# Side-chain swaps in a minibinder against a Post-SET domain-containing protein

The binding site on this Post-SET domain-containing protein from Bacillales posed a problem of mixed charge. Its strands and loops placed aspartates and glutamates close to arginines, with small nonpolar patches and a cysteine-rich loop among them. A binder side chain attracted to one group could therefore be repelled by its neighbour.

Target sequence: MGFLLTCSNWSFDADLQIVHADVKLEIDGETLIDEPLCIDVGLPALLLSVHEDVEPFRWAPADEWQRVPFFCCGCGDPECRAFSFIVRHKADGRLEFTEVEEREGRYPRQLGKYDIEWSAYAKQVREIGETFLRFVEHLDYRPYFKNTVETVKQQLARG

The starting design was a 90-residue minibinder that faced the site with its second and third helices.

Starting sequence: SRLERTLALLAALKEEYKDVAEAQVRIGRLMGHVRSAMERIEKRHAKLKAEGVLSDEEVDEAIADMKAVVAKSFEFRFEYLKKVVKALRQ

Structure prediction before any mutation:
């Protein structure tokens, strides 16, 4: 029971300039994700969600980083496949976490809605952000969104 | 199914690279993720039907869409893995 989000087996694709990890997401014993994904493209938005409500837009340009889905296809393109979640901060300090399927030209289809304890979410998401910074620190990392590293640092500093 | 075909292709790739220990690890890991995805799709189908929020038709559509996207993703991953294991043999 509870919230579990982990990234393991980190790797860097120097040709694509993206960071991969095996992502596992479990909420209340239900596994929502258990596969290798691109994790850097959506990381700034994931970190933002610790502090602010987030609503994804799968087709957002890279510089609208606040709306980029948290995880996507190993090719790094959310238009290929995205893992889209709406995060709402509730008055009691807990998070409403809604899994959605984003569809072009339609309202998102709700796949599931979960209630998440903020401190567990914040701890695990921030740990991923910290691990990311250490992982890319010595790489020749040139992400498509050029401010990725700076933005991750900024969001982590908020806390 | 497309996911079962991908598992068969991965098994063949695993045999082709049986002499490369790191390739064995990487291929086995991806096979595990494909199996996990197949189980997850079945569990998601049952959960969505039981919840009753979506109509039966909407559930069937969501699951069919999910299967297609998941299959395409793992087919892409298989092609990428072939490049990785080829490089490991060098």
């Amino acid at each position: 029971m509870g919230f579990l989000l982990t990234c393991s087996n980190w790797s860097f694709d120097a040709d694509l300039q993206i960071v991969h990890a095996d992502v596992k997401l479990e909420i209340d014993g239900e596994t929502l994700i258990d596969e290798p994904l691109c994790i850097d493209v959506g990381l700034p938005a994931l970190l933002l969600s610790v502090h602010e409500d987030v609503e994804p837009f799968r087709w957002a340009p890279a510089d609208e980083w606040q709306r980029v889905p948290f995880f996507c296809c190993g090719c790094g393109d959310p238009e290929c496949r995205a893992f889209s979640f709406i995060v709402r901060h509730k008055a009691d300090g807990r998070l409403e976490f809604t899994e959605v399927e984003e569809r072009e030209g339609r309202y998102p289809r709700q796949l599931g809605k979960y209630d998440i304890e903020w401190s567990a979410y914040a701890k695990q998401v921030r740990e991923i952000g910290e691990t990311f910074l250490r992982f890319v620190e010595h790489l020749d990392y040139r992400p498509y969104f050029k401010n990725t590293v700076e933005t991750v640092k900024q969001q982590l500093a908020r806390g | 199914s497309r996911l079962e075909r991908t598992l068969a292709l991965l098994a063949a790739l695993k045999e082709e690279y049986k002499d490369v220990a790191e390739a064995q690890v990487r291929i086995g890991r991806l096979m595990g993720h494909v199996r996990s995805a197949m189980e997850r799709i079945e569990k998601r189908h049952a959960k969505l039907k039981a919840e009753g929020v979506l109509s039966d038709e909407e559930v069937d559509e969501a699951i069919a869409d999910m299967k297609a996207v998941v299959a395409k993703s793992f087919e892409f991953r298989f092609e990428y893995l072939k490049k990785v294991v080829k490089a490991l043999r060098q």

All structures and binding effects described here were computed, and none was measured. Each trial applied one or more swaps to the template, meaning the best design up to that point, and was compared with it.

## Trial 1: Tyr80Phe

Binder Tyr80, on helix 3, rested against target Asp13. Swapping it for phenylalanine was predicted to leave the stability of the complex essentially unchanged, and the starting design remained the template. Phe80 still touched Asp13 and also met target His20, suggesting that the hydroxyl contributed little.

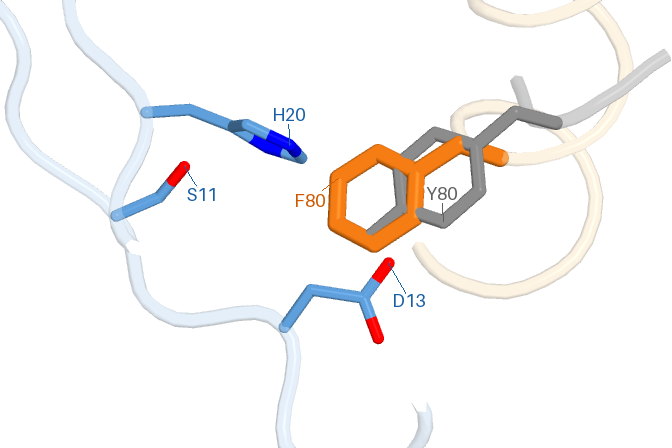
Tyr80Phe, with the old side chain in gray, the new one in orange, and target Ser11, Asp13 and His20 in blue. The close-ups each come from a single predicted structure, whose polar contacts are dashed; a bond that most other predictions lack is treated as absent in the text.

## Trial 2: Arg44Pro

Proline replaced binder Arg44, which formed a salt bridge from helix 2 to target Glu99. The swap was predicted to destabilize the complex severely and was dropped. No reliable bound arrangement emerged. Proline removed both the positive charge and a backbone hydrogen bond donor, so it may have damaged the helix as well as the bridge.

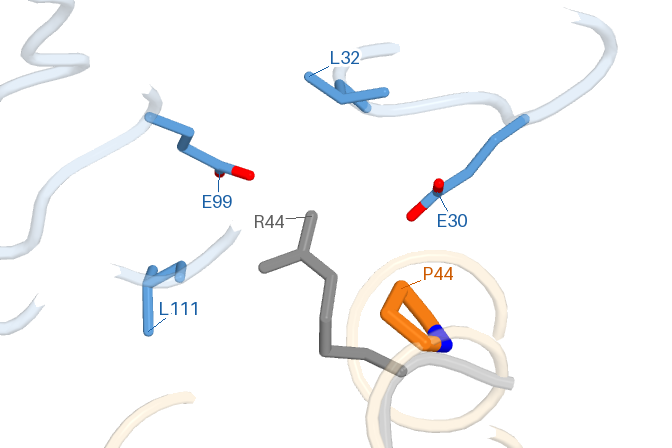
Arg44Pro laid onto the template's pose, with target Glu30, Leu32, Glu99 and Leu111.

## Trial 3: His33Asn

Binder His33, on helix 2, lay against target Asp22, Asp34, Glu35 and Pro36 and hydrogen-bonded to the Asp34 backbone. Asparagine in its place was predicted to destabilize the complex, so the template stood. The variant could not be placed with confidence, perhaps because a small polar amide covered this stretch of strand poorly.

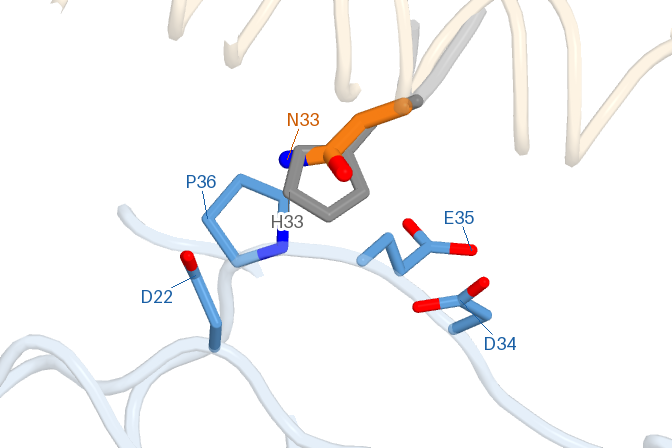
His33Asn beside target Asp22, Asp34, Glu35 and Pro36.

## Trial 4: Leu48Ala, Glu61Asp and Val69Arg

Before these swaps, binder Leu48 on helix 2 grazed target Leu111. On helix 3, Glu61 paired with target Arg109 and Val69 lay against target Arg81. Together the swaps were predicted to destabilize the complex greatly, and none was kept. The binding geometry was uncertain. Repulsion between the new arginine and target Arg81 was plausible, but the two shortened side chains could also have been responsible.

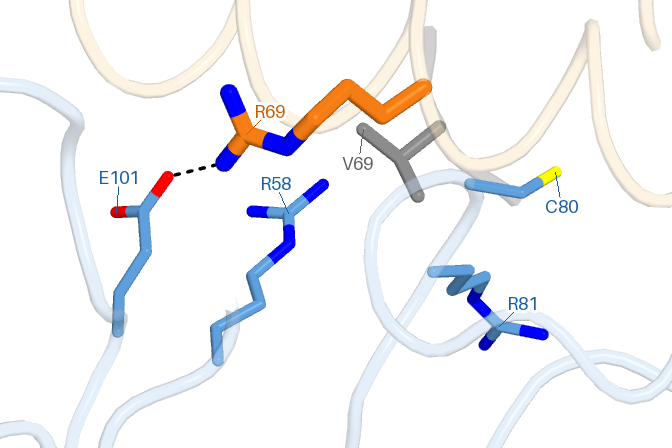
Val69Arg with target Arg58, Cys80, Arg81 and Glu101.

## Trial 5: Arg29Asn, Ser36Asn and Ala62Gln

On binder helix 2, Arg29 touched target Asn9 and bridged to target Asp22, while Ser36 hydrogen-bonded to target Asp34. Ala62, on helix 3, touched target Arg109. A large destabilization was predicted when all three were swapped, and the set was discarded. With no dependable model of the complex, loss of the Arg29 charge was only one candidate cause.

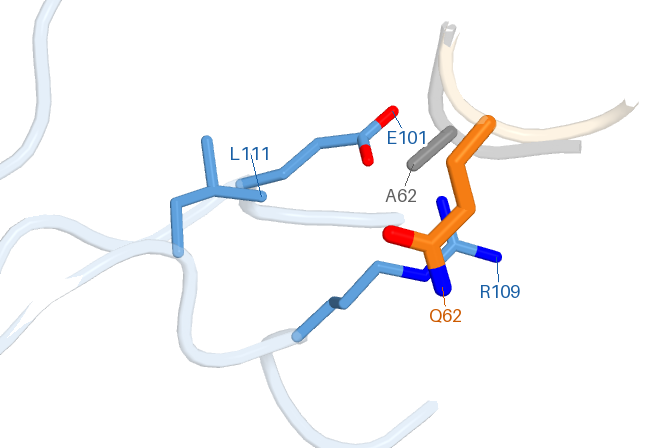
Ala62Gln laid onto the template's pose, with target Glu101, Arg109 and Leu111.

## Trial 6: His33Val

Valine replaced binder His33, whose ring spanned target Asp22 and Asp34 through Pro36. The swap was predicted to stabilize the complex, and the variant became the template.

Val33 touched only target Pro36, and the backbone hydrogen bond was gone. Binder Arg29, Ser36 and Phe74 also lost their contacts with target Asn9, Asp34 and Glu35, respectively. A nonpolar side chain may have suited the proline better than asparagine had, but the contacts did not explain the gain over histidine.

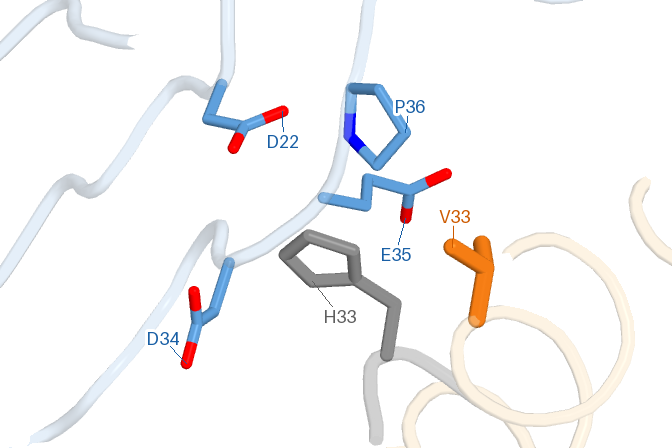
His33Val beside target Asp22, Asp34, Glu35 and Pro36.

## Trial 7: Arg29Lys, Val69Leu and Phe76Ile

In this template, binder Arg29 bridged to target Asp22, Val69 touched target Arg81, and Phe76 on helix 3 touched target Cys75. The three swaps were predicted to destabilize the complex strongly and were not retained. The binder's placement became unreliable. Preserving charge and nonpolar character was evidently insufficient, which suggested that shape mattered at one or more of these positions.

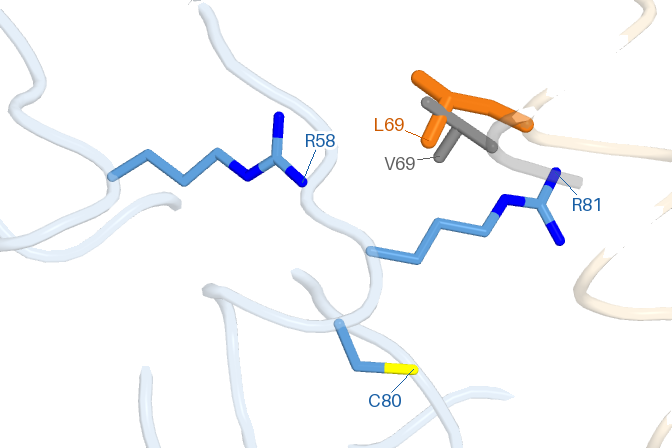
Val69Leu with target Arg58, Cys80 and Arg81.

## Trial 8: Asp65Tyr

Binder Asp65, on helix 3, formed a salt bridge with target Arg109 while sitting near the like charge of target Glu101. Tyrosine here was predicted to stabilize the complex greatly, and it joined Val33 in the template.

Tyr65 hydrogen-bonded to target Arg58 and lay against target Arg103. Binder His45 gained a hydrogen bond to target Glu101, and binder Arg44 and Leu48 settled against target Leu111. In exchange, binder Lys47 lost packing with target Glu30 and a hydrogen bond to target Tyr114, and binder Glu61 lost its bridge to target Arg109. The swap probably relieved repulsion while offering a broad ring to the nearby arginines.

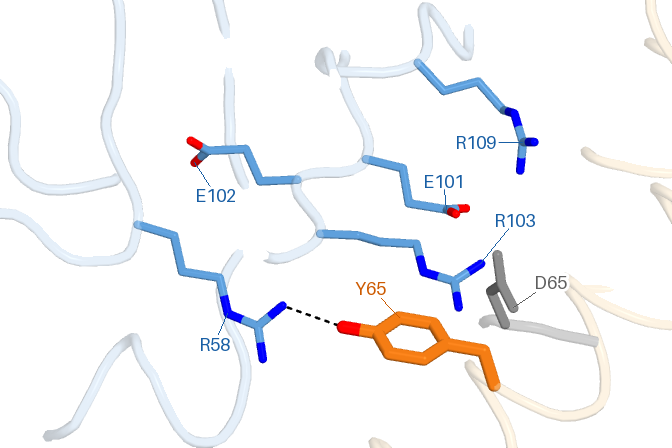
Asp65Tyr among target Arg58, Glu101, Glu102, Arg103 and Arg109.

## Trial 9: Val69Gln

Glutamine replaced binder Val69, which rested on target Arg81. The prediction was a much less stable complex, and valine stayed. Gln69 kept that contact and added a hydrogen bond to target Arg58, but binder Arg44 and His45 lost their new contacts. The added bond may not have repaid the cost of removing water from a polar amide.

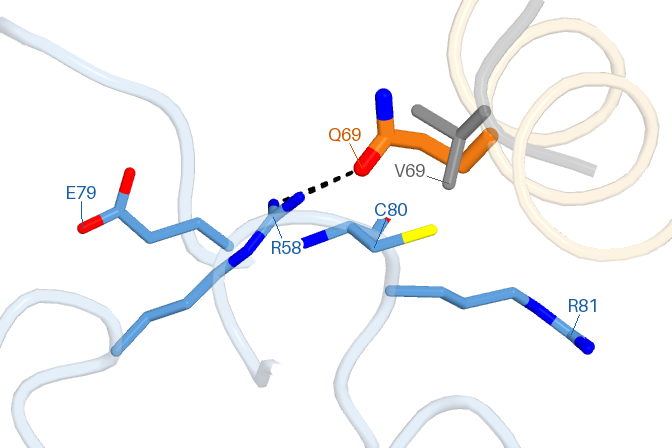
Val69Gln with target Arg58, Glu79, Cys80 and Arg81.

## Trial 10: Val33His, Ala62Ile and Val69Gln

Binder Val33 now touched target Glu35 and Pro36, Ala62 only brushed target Arg103 and Arg109, and Val69 met target Arg81. The combined swaps were predicted neither to stabilize nor to destabilize the complex appreciably, leaving the template in place.

His33 hydrogen-bonded to target Asp22 and the Asp34 backbone, Ile62 reached target Arg109 and Leu111, and Gln69 bonded to the backbone of target Cys80. Since Val69Gln alone had been costly, one or both of its companions apparently compensated.

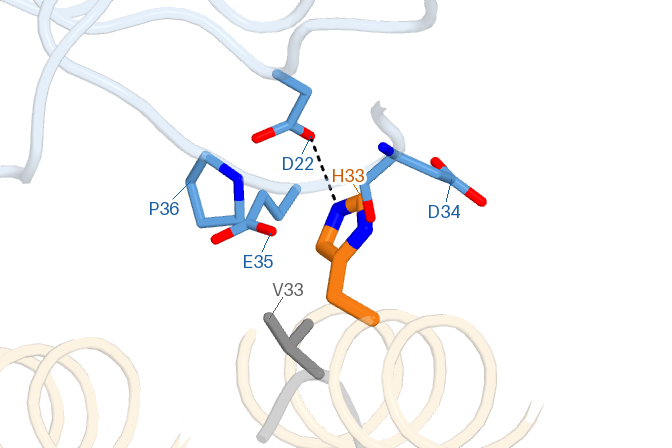
Val33His beside target Asp22, Asp34, Glu35 and Pro36.

## Trial 11: Ala62Ile, Val69Gln and Arg77His

The same swaps at binder Ala62 and Val69 were joined by one at Arg77, which touched target Pro36 from helix 3. This set was predicted to destabilize the complex sharply and was dropped. Ile62 and Gln69 made the same contacts as in trial 10, and His77 still met Pro36. The difference could have reflected the absence of His33, the loss of Arg77, or both.

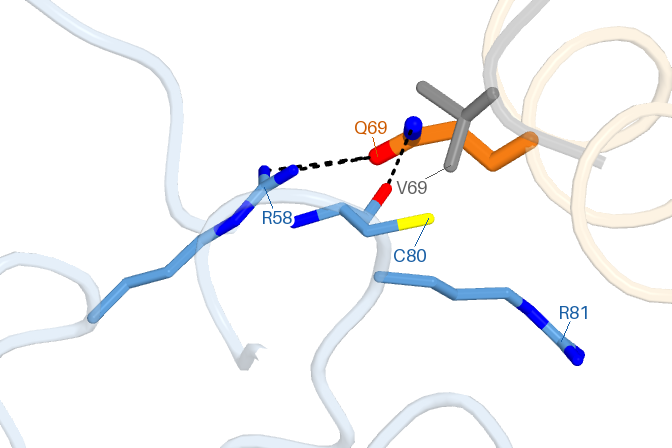
Val69Gln with target Arg58, Cys80 and Arg81.

## Trial 12: Ala62Ile

Binder Ala62, in marginal contact with target Arg103 and Arg109, was swapped for isoleucine alone. This was predicted to destabilize the complex severely, and the template was unchanged. No trustworthy bound structure resulted. The bulkier, branched side chain may have fitted only when other swaps adjusted how the helices sat.

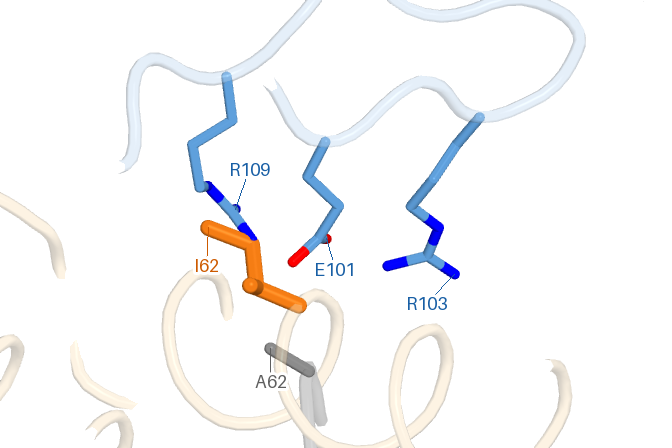
Ala62Ile laid onto the template's pose, with target Glu101, Arg103 and Arg109.

## Trial 13: Val33His, Ala62Ile and Val70Thr

These swaps involved binder Val33, against target Glu35 and Pro36, and two lightly engaged helix 3 residues, Ala62 near target Arg109 and Val70 near target Arg81. The combination was predicted to stabilize the complex, and all three swaps entered the template.

His33 hydrogen-bonded to target Asp22 and the Asp34 backbone, Ile62 lay against target Arg109 and Leu111, and Thr70 touched and hydrogen-bonded to target Arg81. Binder Arg29, Leu30 and Ser36 gained contacts, while Arg44, His45 and Leu54 lost some. No swap could be credited alone, although both variants that tolerated Ile62 carried His33, suggesting that these positions were coupled.

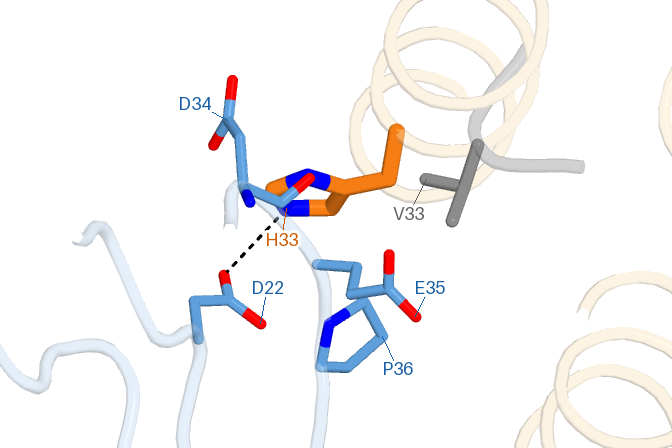
Val33His with target Asp22, Asp34, Glu35 and Pro36.

## Trial 14: Arg29Met, Ser36Ala and Glu58Arg

Binder Arg29 touched target Asn9 and bridged to target Asp22, Ser36 bonded to target Asp34, and Glu58 on helix 3 skimmed target Arg109. Swapping all three was predicted to destabilize the complex greatly, and none was carried forward. The resulting pose was too uncertain to interpret. Removing partners for the target's aspartates and adding positive charge near its arginine could each have contributed.

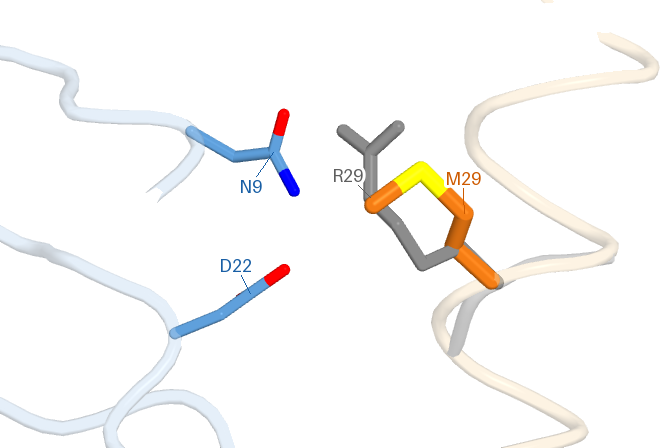
Arg29Met laid onto the template's pose, with target Asn9 and Asp22.

## Trial 15: Leu48Phe

Phenylalanine replaced binder Leu48, which scarcely reached target Leu111. The swap was predicted to destabilize the complex, so leucine stayed. Phe48 made fuller contact with Leu111, and binder Tyr65 and Ser73 gained hydrogen bonds. However, binder Val69 and Thr70 lost packing, and Lys72 lost its bridge to target Asp77. The larger ring may have shifted helix 3 against the target's loops.

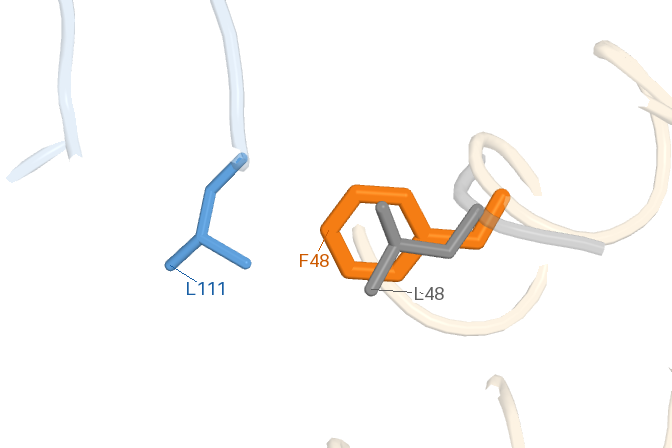
Leu48Phe beside target Leu111.

## Trial 16: Arg44Glu

Binder Arg44, still paired with target Glu99, was swapped for glutamate. A large destabilization of the complex was predicted, and arginine was retained. The binder could not be positioned reliably. Because glutamate generally suits helices, the likely cause was charge reversal near target Glu99 and Glu30.

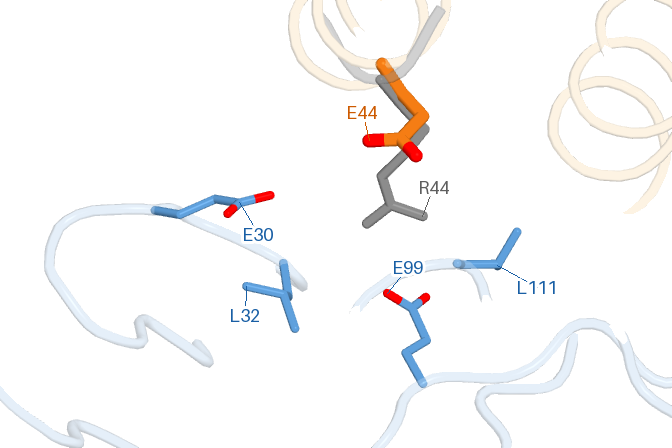
Arg44Glu laid onto the template's pose, with target Glu30, Leu32, Glu99 and Leu111.

## Trial 17: Tyr65Gln

Binder Tyr65 lay against target Arg103 and, in this template, hydrogen-bonded to the backbone of target Glu79. Glutamine was predicted to destabilize the complex strongly and was not kept. Gln65 merely grazed target Glu101, and binder Val69, Lys72 and Phe74 also lost contacts. A neutral side chain was thus not enough, implying that tyrosine's ring or reach mattered.

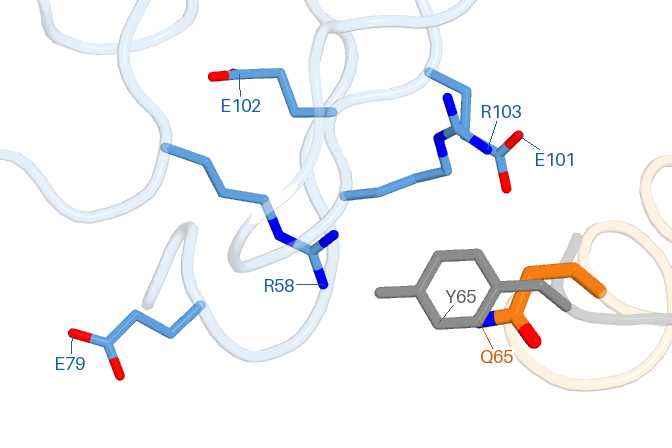
Tyr65Gln among target Arg58, Glu79, Glu101, Glu102 and Arg103.

## Trial 18: Lys72Asn

Binder Lys72, on helix 3, touched target Cys80 and formed a salt bridge with target Asp77. Its swap to asparagine was predicted to destabilize the complex, and the template stood. Asn72 kept only a faint contact with Cys80, while contacts elsewhere were both gained and lost. It probably lacked the length and charge to engage Asp77.

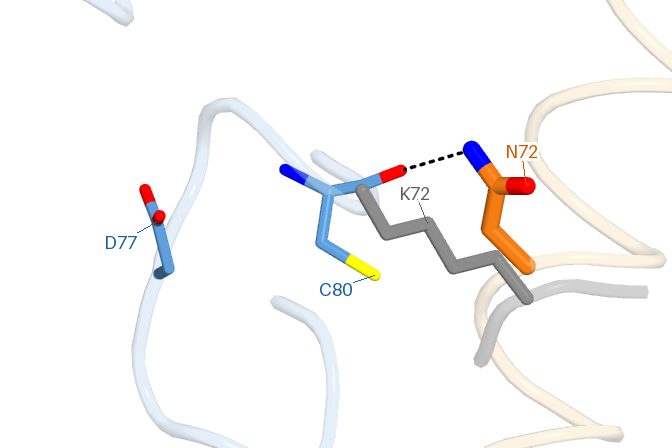
Lys72Asn beside target Asp77 and Cys80.

## The final design

The best design came from trial 13. It differed from the start by Ala62Ile, Asp65Tyr and Val70Thr, position 33 having returned to histidine. It was predicted to form a far more stable complex than the start, with a confidently modelled interface.

Final sequence: SRLERTLALLAALKEEYKDVAEAQVRIGRLMGHVRSAMERIEKRHAKLKAEGVLSDEEVDEIIAYMKAVTAKSFEFRFEYLKKVVKALRQ

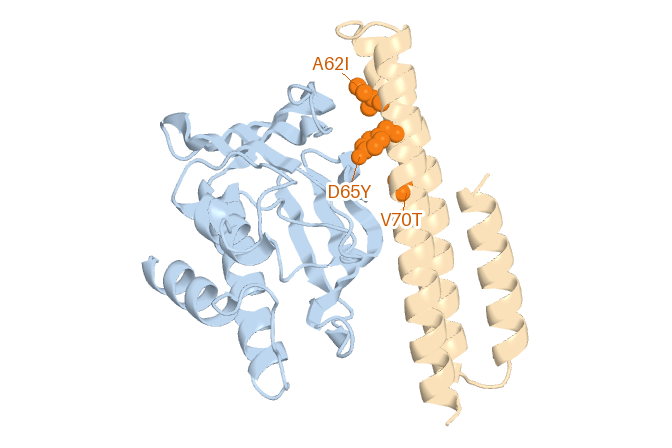
The whole final complex, with the target in pale blue, the binder in pale orange and the side chains that differ from the start as orange spheres.

## What the predictions favored

Along binder helix 2, the predictions favored long, positive side chains facing the target's acidic strands, with Arg29, Arg40, Arg44 and Lys47 paired to target Asp22, Glu35, Glu99 and Glu30, respectively. Of these, only Arg44 was tested alone. The preference at position 33 depended on context: valine was favored in the starting design, whereas histidine served alongside Ile62 and Thr70.

On helix 3, the predictions favored tyrosine at 65 against target Arg103, a compact nonpolar residue at 69 against target Cys80 and Arg81, and a long cation at 72 for target Asp77. Binder Phe76 covered the cysteine-rich loop and Arg77 hydrogen-bonded to the target backbone, though neither was swapped alone. Position 80 accepted tyrosine or phenylalanine.

The predictions argued against proline or glutamate at binder position 44, aspartate or glutamine at 65, asparagine at 33 or 72, and phenylalanine at 48. Isoleucine at 62 and glutamine at 69 were disfavored as lone swaps. An added local contact did not ensure a predicted gain, so each side chain had to be judged by its effect on the whole interface.